# Editing a minibinder against a bacterial STAS/SEC14 domain protein

The starting design is a 91-residue helical minibinder: SEEDEEEREFLFAAYHAVMYYAYRRGELTGEDVISFKKVMVETADLGALEVNRKFRKIYARLGLSRYLTKEGLKEIFRELGLEDLVERLEQ

Its target is a bacterial STAS/SEC14 domain-containing protein, or one domain of it: MSAEIISHIGGLVTAKISGKLTYSELTSLQKSVINIIGREGGIRVLVITEDFLGWDKAGDWDDISFQDTSDPYINKMALVGEKKWEELALLFTGKGFREFPIEYFTPAELSKAQAWLTEN

The predicted pose of the binder on its target:
Amino acid sequence: MSAEIISHIGGLVTAKISGKLTYSELTSLQKSVINIIGREGGIRVLVITEDFLGWDKAGDWDDISFQDTSDPYINKMALVGEKKWEELALLFTGKGFREFPIEYFTPAELSKAQAWLTEN
Amino acid sequence: SEEDEEEREFLFAAYHAVMYYAYRRGELTGEDVISFKKVMVETADLGALEVNRKFRKIYARLGLSRYLTKEGLKEIFRELGLEDLVERLEQ
Repeated sequence: MSAEIISHIGGLVTAKISGKLTYSELTSLQKSVINIIGREGGIRVLVITEDFLGWDKAGDWDDISFQDTSDPYINKMALVGEKKWEELALLFTGKGFREFPIEYFTPAELSKAQAWLTEN
Repeated sequence: SEEDEEEREFLFAAYHAVMYYAYRRGELTGEDVISFKKVMVETADLGALEVNRKFRKIYARLGLSRYLTKEGLKEIFRELGLEDLVERLEQ
């Protein structure tokens, strides 16, 4: 599986994505996040990519049902990955169009990403 | 190639900035913005030339071609405080 929740501690949810992300993998992660929101009420999200190969093209990638449901309960999102994917990841996640901040970090900046997630 | 990757990065950043600028001015709807997710997924493995062609066609359909000129991009980048993109554009 190339997309999974690897940690959930309090309101901090950490997901790891590797290889080529499929639409079904994304929706599975989203369902897990919705369940966590139900328990925590509000979350901060860390998404780590490792050996990321982009997106499989099949699926309803413009489906916003998760965004409509979850956005009020997300406080911050940090993305960690190789520099080459930064602009695509920020565009995909909708930085500037969501009510919470989204920032991108390289793997060497993982500690900076974690610190940023705890800032108010 | 490395040049192609750098150009692709610039193009995605530029189109993101234009999208944000147009959205804030009421020239795009929220649904327009969301539709770009699918376009991004469809273009994520394409070279810079094909990415540029696809996005320019979409922005033309939306009536936003004026923003994609060198002058239009420079104005938008400056308005948004994106000085790195202004410098990249002038290279």

The structures and binding verdicts here all come from computation, and none has been measured.

The binder meets the target mainly through two helices. On helix 1, Phe12 and His16 rest on a patch formed by target Leu88, Leu90 and Leu91, while Met19, Tyr20 and Tyr23 surround target Phe97. On helix 2, Met40 and Val41 cover target Trp55, Trp61 and Phe92. Glu5 and Asp45 form salt bridges with target Lys84 and Lys57, respectively.

Each candidate is made from and compared with the template, the best design so far. Residues are the binder's unless marked as the target's.

## 1. What does H16W+V33F do?

Prediction: Binding is greatly reduced in the model, which cannot place this candidate reliably. In the template, His16 hydrogen-bonds to the backbone of target Lys95, and Val33 touches target Phe97. The larger rings may crowd this loop.

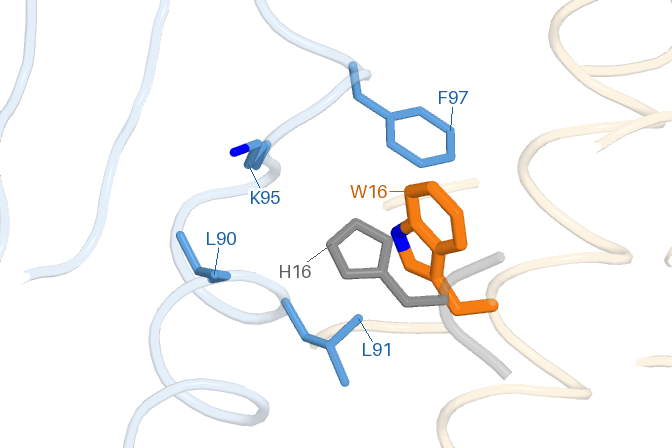
H16W is shown near target Lys95 and Phe97, with the old side chain gray, the new one orange and target residues blue. Each close-up shows one of several predicted models, with close polar atoms joined by dashes; some don't hold up in repeat predictions, and the text doesn't count them.

## 2. How does V41Y+A44M fare?

Prediction: This candidate is much less likely to bind. On helix 2, Tyr41 keeps valine's aromatic partners and Met44 gains target Lys57 and Leu88. However, Met40 loses target Trp55, Tyr20 loses target Phe97, and Lys37 loses its hydrogen bond to target Gln67, suggesting that the added bulk shifts the binder.

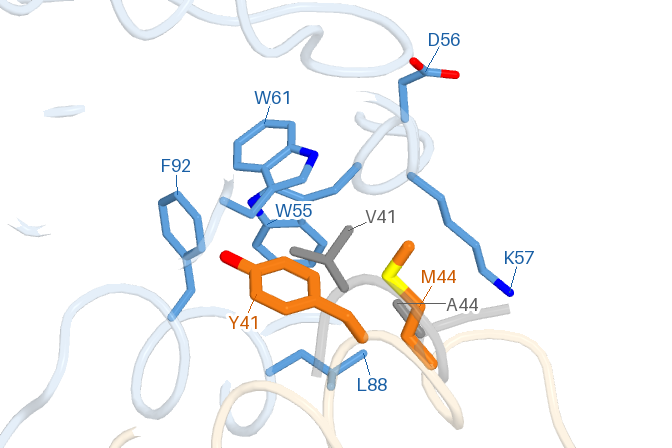
V41Y+A44M is shown with target Trp55, Trp61 and Phe92.

## 3. What follows from V33I+K37G?

Prediction: Modelled binding drops sharply, and no dependable complex emerges. Glycine removes the helix 2 side chain that reaches target Gln67 and Phe92, and may loosen the helix. Isoleucine adds bulk beside target Phe97, so either edit could contribute.

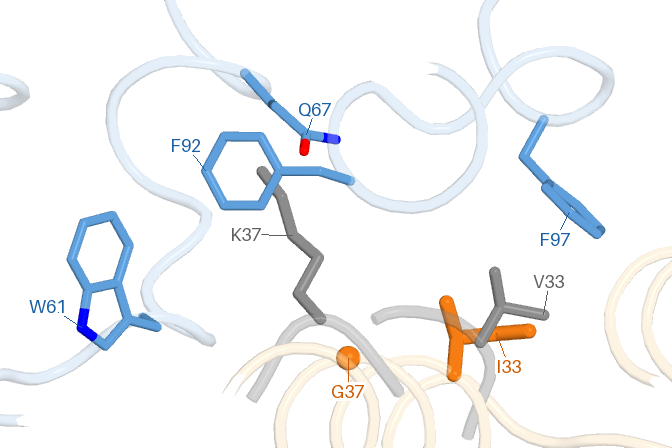
V33I+K37G is overlaid on the template's pose near target Gln67, Phe92 and Phe97.

## 4. What happens with E9Y+K37F?

Prediction: Binding becomes far less likely, and the binder's placement is uncertain. Glu9 on helix 1 only grazes the target, whereas Lys37 donates a hydrogen bond to target Gln67. A phenylalanine side chain cannot do that, which is one possible cause.

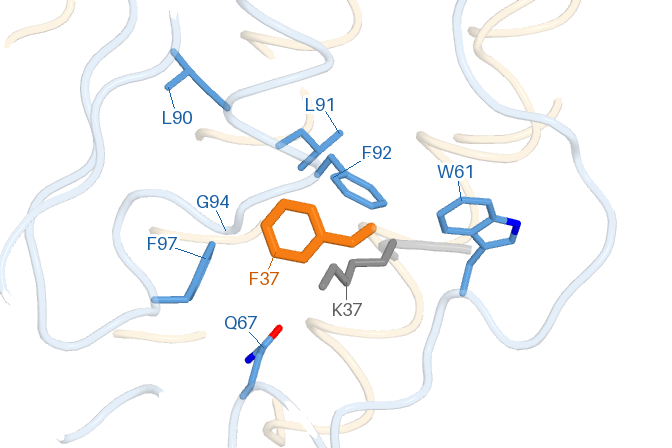
K37F is overlaid on the template's pose near target Trp61, Gln67 and Phe92.

## 5. Does E9F+Y20T change anything?

Prediction: Expected binding is essentially unchanged, so the template stays. Phe9 gains contact with target Lys84, while the shorter Thr20 keeps target Gly96 but loses target Phe97, which His16 now touches. The gains and losses may cancel.

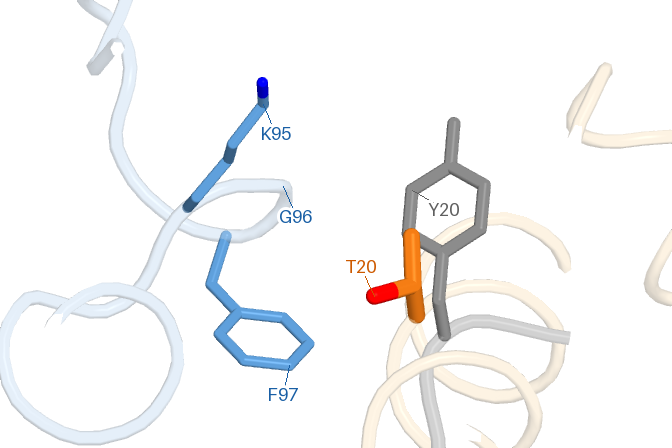
Y20T is shown beside target Gly96 and Phe97.

## 6. How does H16I+M19W compare?

Prediction: By the model, this candidate is much less likely to bind, and it has no reliable pose. Isoleucine cannot reproduce histidine's hydrogen bond to target Lys95, and tryptophan may be too large for methionine's place against target Phe97.

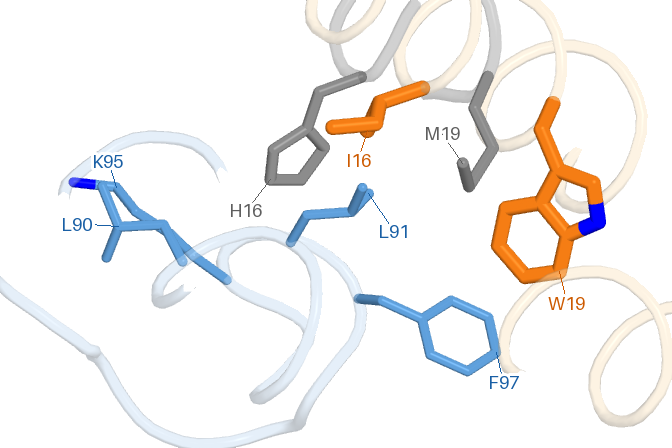
H16I+M19W is shown with target Leu90, Leu91, Lys95 and Phe97.

## 7. What is the effect of M40H+D45P?

Prediction: Computed binding is strongly reduced, leaving no trustworthy structure. Met40 normally lies among target Trp55, Leu88, Leu91 and Phe92, a greasy site that probably suits polar histidine poorly. Proline also removes the loop charge that pairs with target Lys57.

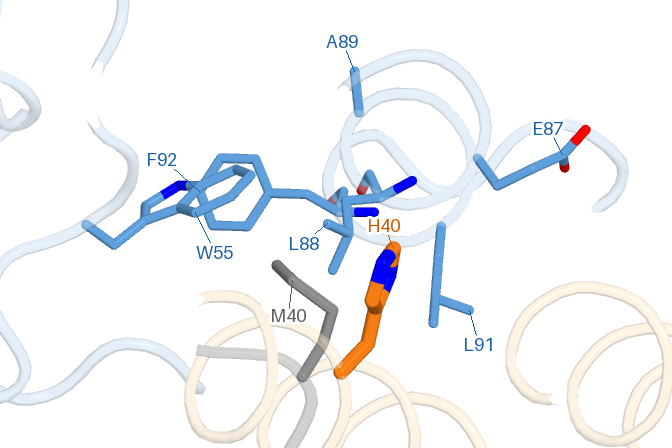
M40H is overlaid on the template's pose among target Trp55, Leu88, Leu91 and Phe92.

## 8. Where does M19F+Y23V land?

Prediction: It is far less likely to bind, and the model cannot dock it with confidence. Both original helix 1 residues lean on target Phe97. A rigid ring at one position and a short branch at the other may spoil that fit.

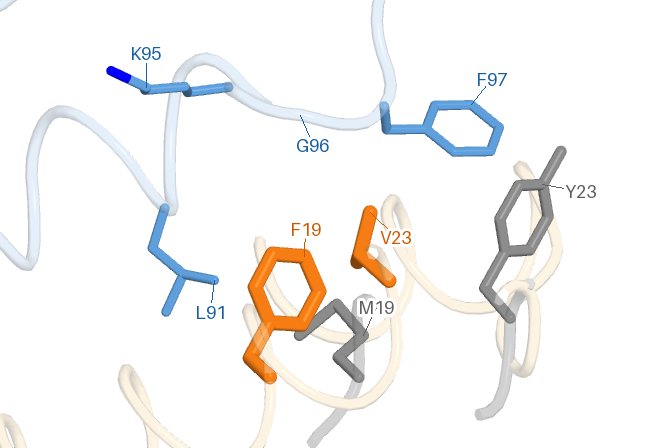
M19F+Y23V is shown near target Leu91 and Phe97.

## 9. What about A13K+K37R?

Prediction: The likelihood of binding stays about level, and neither edit is kept. Lys13 touches target Glu87 as alanine does. Arg37 retains the bond to target Gln67 and adds one to the backbone of target Phe92, but nearby target Arg98 may repel it enough to offset this.

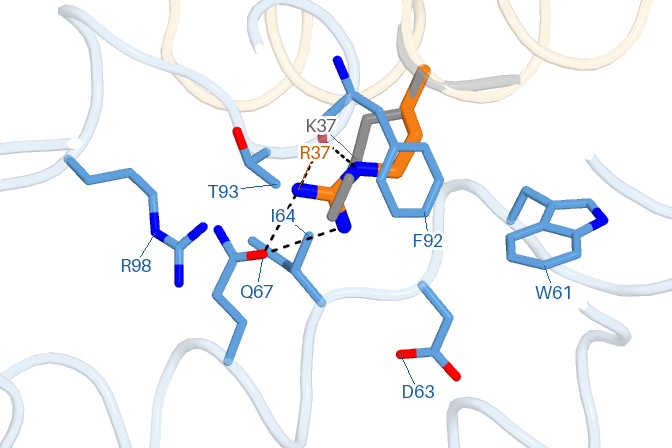
K37R is shown with target Trp61, Gln67, Phe92 and Arg98.

## 10. How does E5P+M19Y turn out?

Prediction: Modelled binding is greatly reduced, with no convincing placement. Proline removes the salt bridge to target Lys84 and may disturb helix 1. Tyrosine may fit beside target Phe97 less readily than flexible methionine.

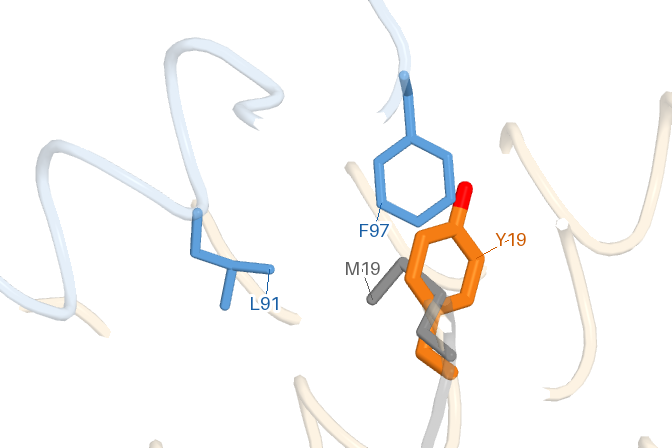
M19Y is overlaid on the template's pose beside target Leu91 and Phe97.

## 11. Does K37R+V41I make a difference?

Prediction: Binding is about as likely as before, so the template stands. Arg37 again bonds to the backbone of target Phe92 while approaching target Arg98. Ile41 keeps valine's aromatic partners and adds target Lys57, but Lys38 and Ala44 lose contacts, perhaps evening the balance.

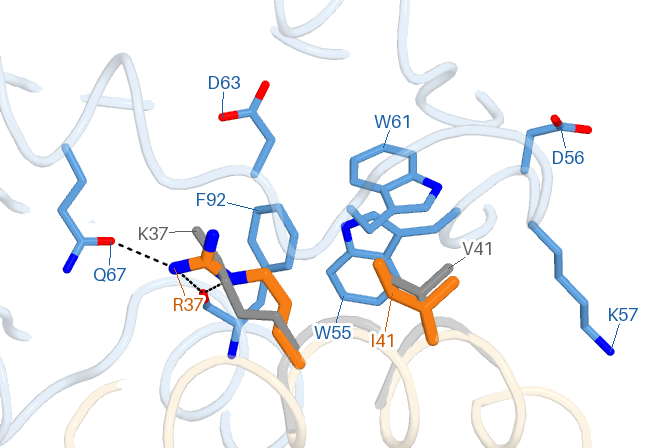
K37R+V41I is shown with target Trp55, Trp61, Gln67 and Phe92.

## 12. What comes of E9R+I34G?

Prediction: Computed binding is greatly improved, and this candidate becomes the template. Where Glu9 offers a like charge, Arg9 forms a salt bridge with target Glu87, and it also hydrogen-bonds to the backbone of target Lys83.

Gly34 gives up isoleucine's packing against target Asp62 and Ile64, which may let helix 2 settle differently. Lys38 now reaches target Trp61 and Glu42 makes a backbone hydrogen bond with target Lys57, although Lys37 loses target Gln67. The charge match is a plausible explanation, but neither edit is tested alone.

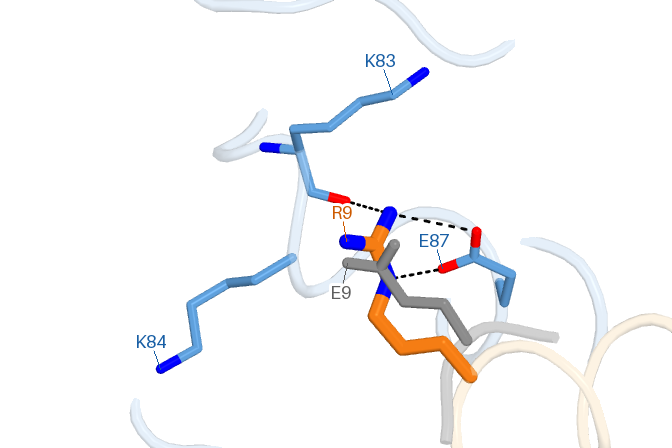
E9R is shown with target Lys83, Lys84 and Glu87.

## 13. How does K38R+A44I perform?

Prediction: It is less likely to bind than the new template. Arg38 gains a salt bridge with target Asp62 but leaves target Trp61, and Ile44 adds target Leu88. Meanwhile Val41 loses target Phe92 and Tyr20 loses target Phe97, so the lost aromatic packing may outweigh the additions.

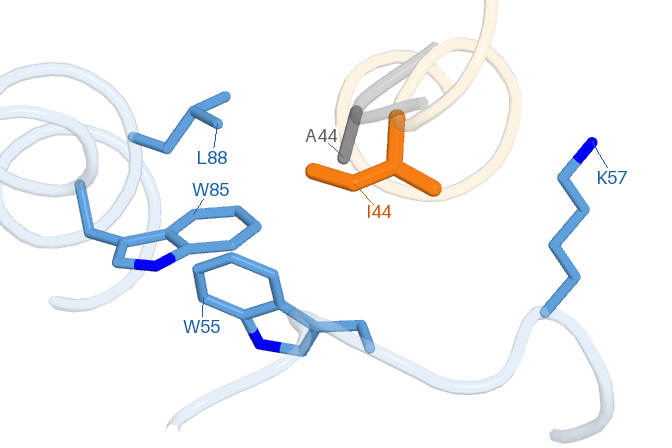
A44I is shown near target Trp55 and Leu88.

## 14. What results from H16R+K38D?

Prediction: Expected binding falls steeply. Arg16 abandons histidine's contacts with target Lys95 and Phe97 to pair with target Glu87, and Arg9 loses its own bridge there, suggesting competition. Asp38 also brings a negative charge close to target Asp62.

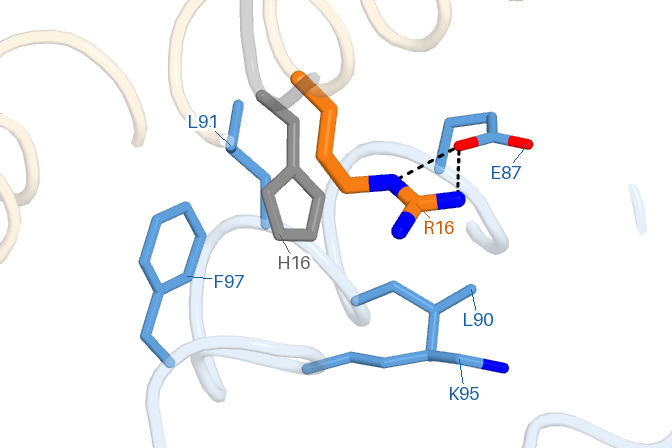
H16R is shown with target Glu87, Lys95 and Phe97.

## 15. What does D45E+F55L bring?

Prediction: Binding is reduced, by the model. The longer Glu45 pairs with target Lys20 instead of target Lys57, and Leu55 on helix 3 fails to keep phenylalanine's contact with target Leu91. The bridge from Arg9 to target Glu87 also disappears, and any of these changes could matter.

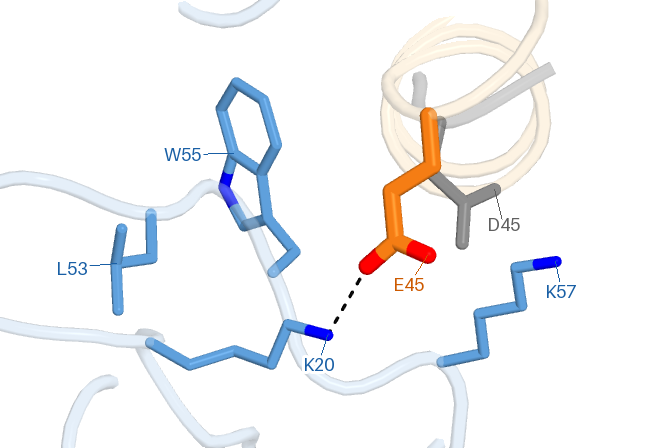
D45E is shown with target Lys20 and Lys57.

## 16. How does G30R+K37R measure up?

Prediction: This candidate is more likely to bind and becomes the template. Gly30 scarcely reaches the target, but Arg30 hydrogen-bonds to target Gln67 and the backbone of target Phe97. Arg37 keeps target Phe92, adds target Ile64 and bonds to the backbones of target Trp61 and Asp63.

Arginine's long reach and multiple donors suit exposed loop carbonyls. Since candidates 9 and 11 carry K37R without a gain, the benefit may come from Arg30 or depend on the altered surroundings.

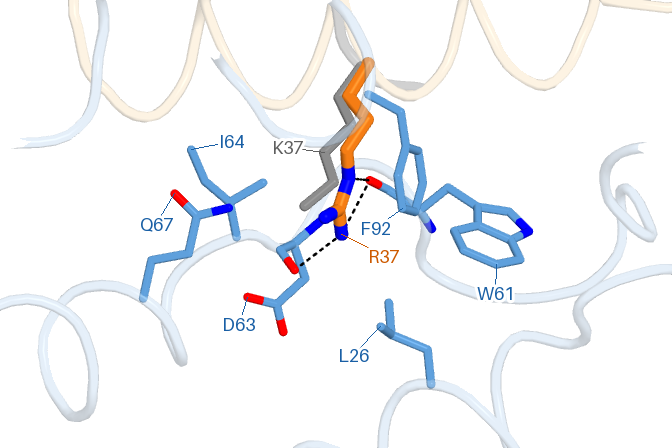
K37R is shown with target Trp61, Asp63, Ile64 and Phe92.

## 17. What changes with A13R+L46D?

Prediction: Modelled binding is effectively unchanged, and the edits are not adopted. Arg13 lies against target Glu87 without forming a salt bridge. In the loop, Leu46 only brushes target Lys57 and Asp46 makes no lasting contact, so both positions appear peripheral.

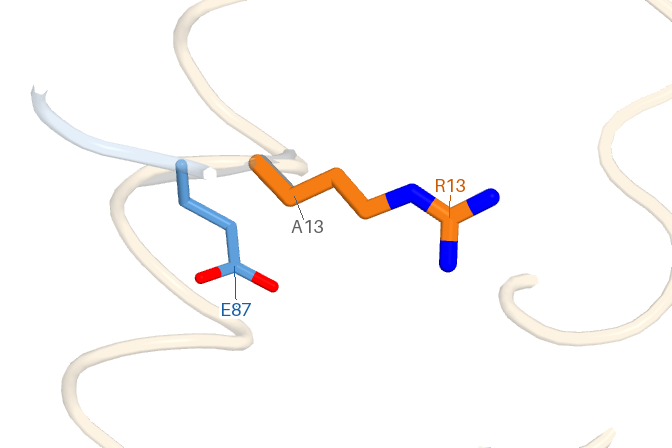
A13R is shown beside target Glu87.

## Which design comes out ahead?

Candidate 16, carrying E9R+G30R+I34G+K37R, is the best overall. Its predicted binding is greatly improved over the start, and its interface is modelled with confidence.

Its sequence is: SEEDEEERRFLFAAYHAVMYYAYRRGELTREDVGSFRKVMVETADLGALEVNRKFRKIYARLGLSRYLTKEGLKEIFRELGLEDLVERLEQ

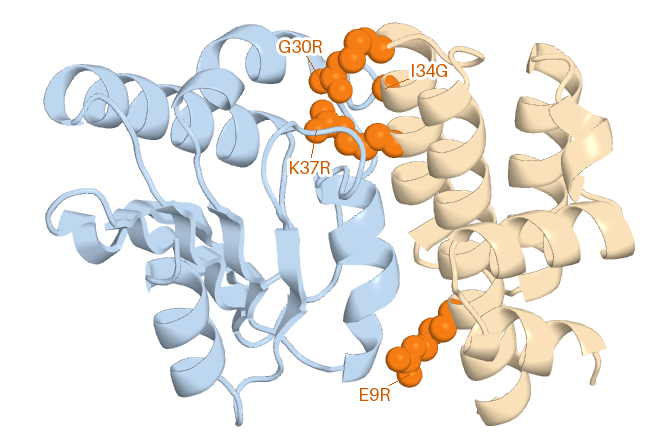
The final complex is shown with the target pale blue, the binder pale orange and side chains that differ from the start as orange spheres.

## What does this target want from a binder?

The predictions favor a closely fitted hydrophobic center. Met40, a modest branched residue at 41 and a small Ala44 cover the patch around target Trp55 and Phe92, while Phe12 and Phe55 meet target Leu88 and Leu91. Met19, Tyr20, Tyr23 and Val33 enclose target Phe97, and His16 combines packing with a hydrogen bond to the target's backbone.

Around that center, they favor long hydrogen-bond donors and matched charges: Arg9 facing target Glu87, Arg30 and Arg37 reaching the target's loops, and Asp45 facing target Lys57. Position 34 needs no side chain in the best design.

They argue against aromatic rings at 19, replacing His16, a polar residue at 40, extra bulk at 44, glycine or phenylalanine at 37, proline at 5 or 45, and an acid beside target Asp62. Because every edit comes with a partner, these preferences are inferences. A new contact seems to count for little when it costs existing packing on the target's aromatic rings.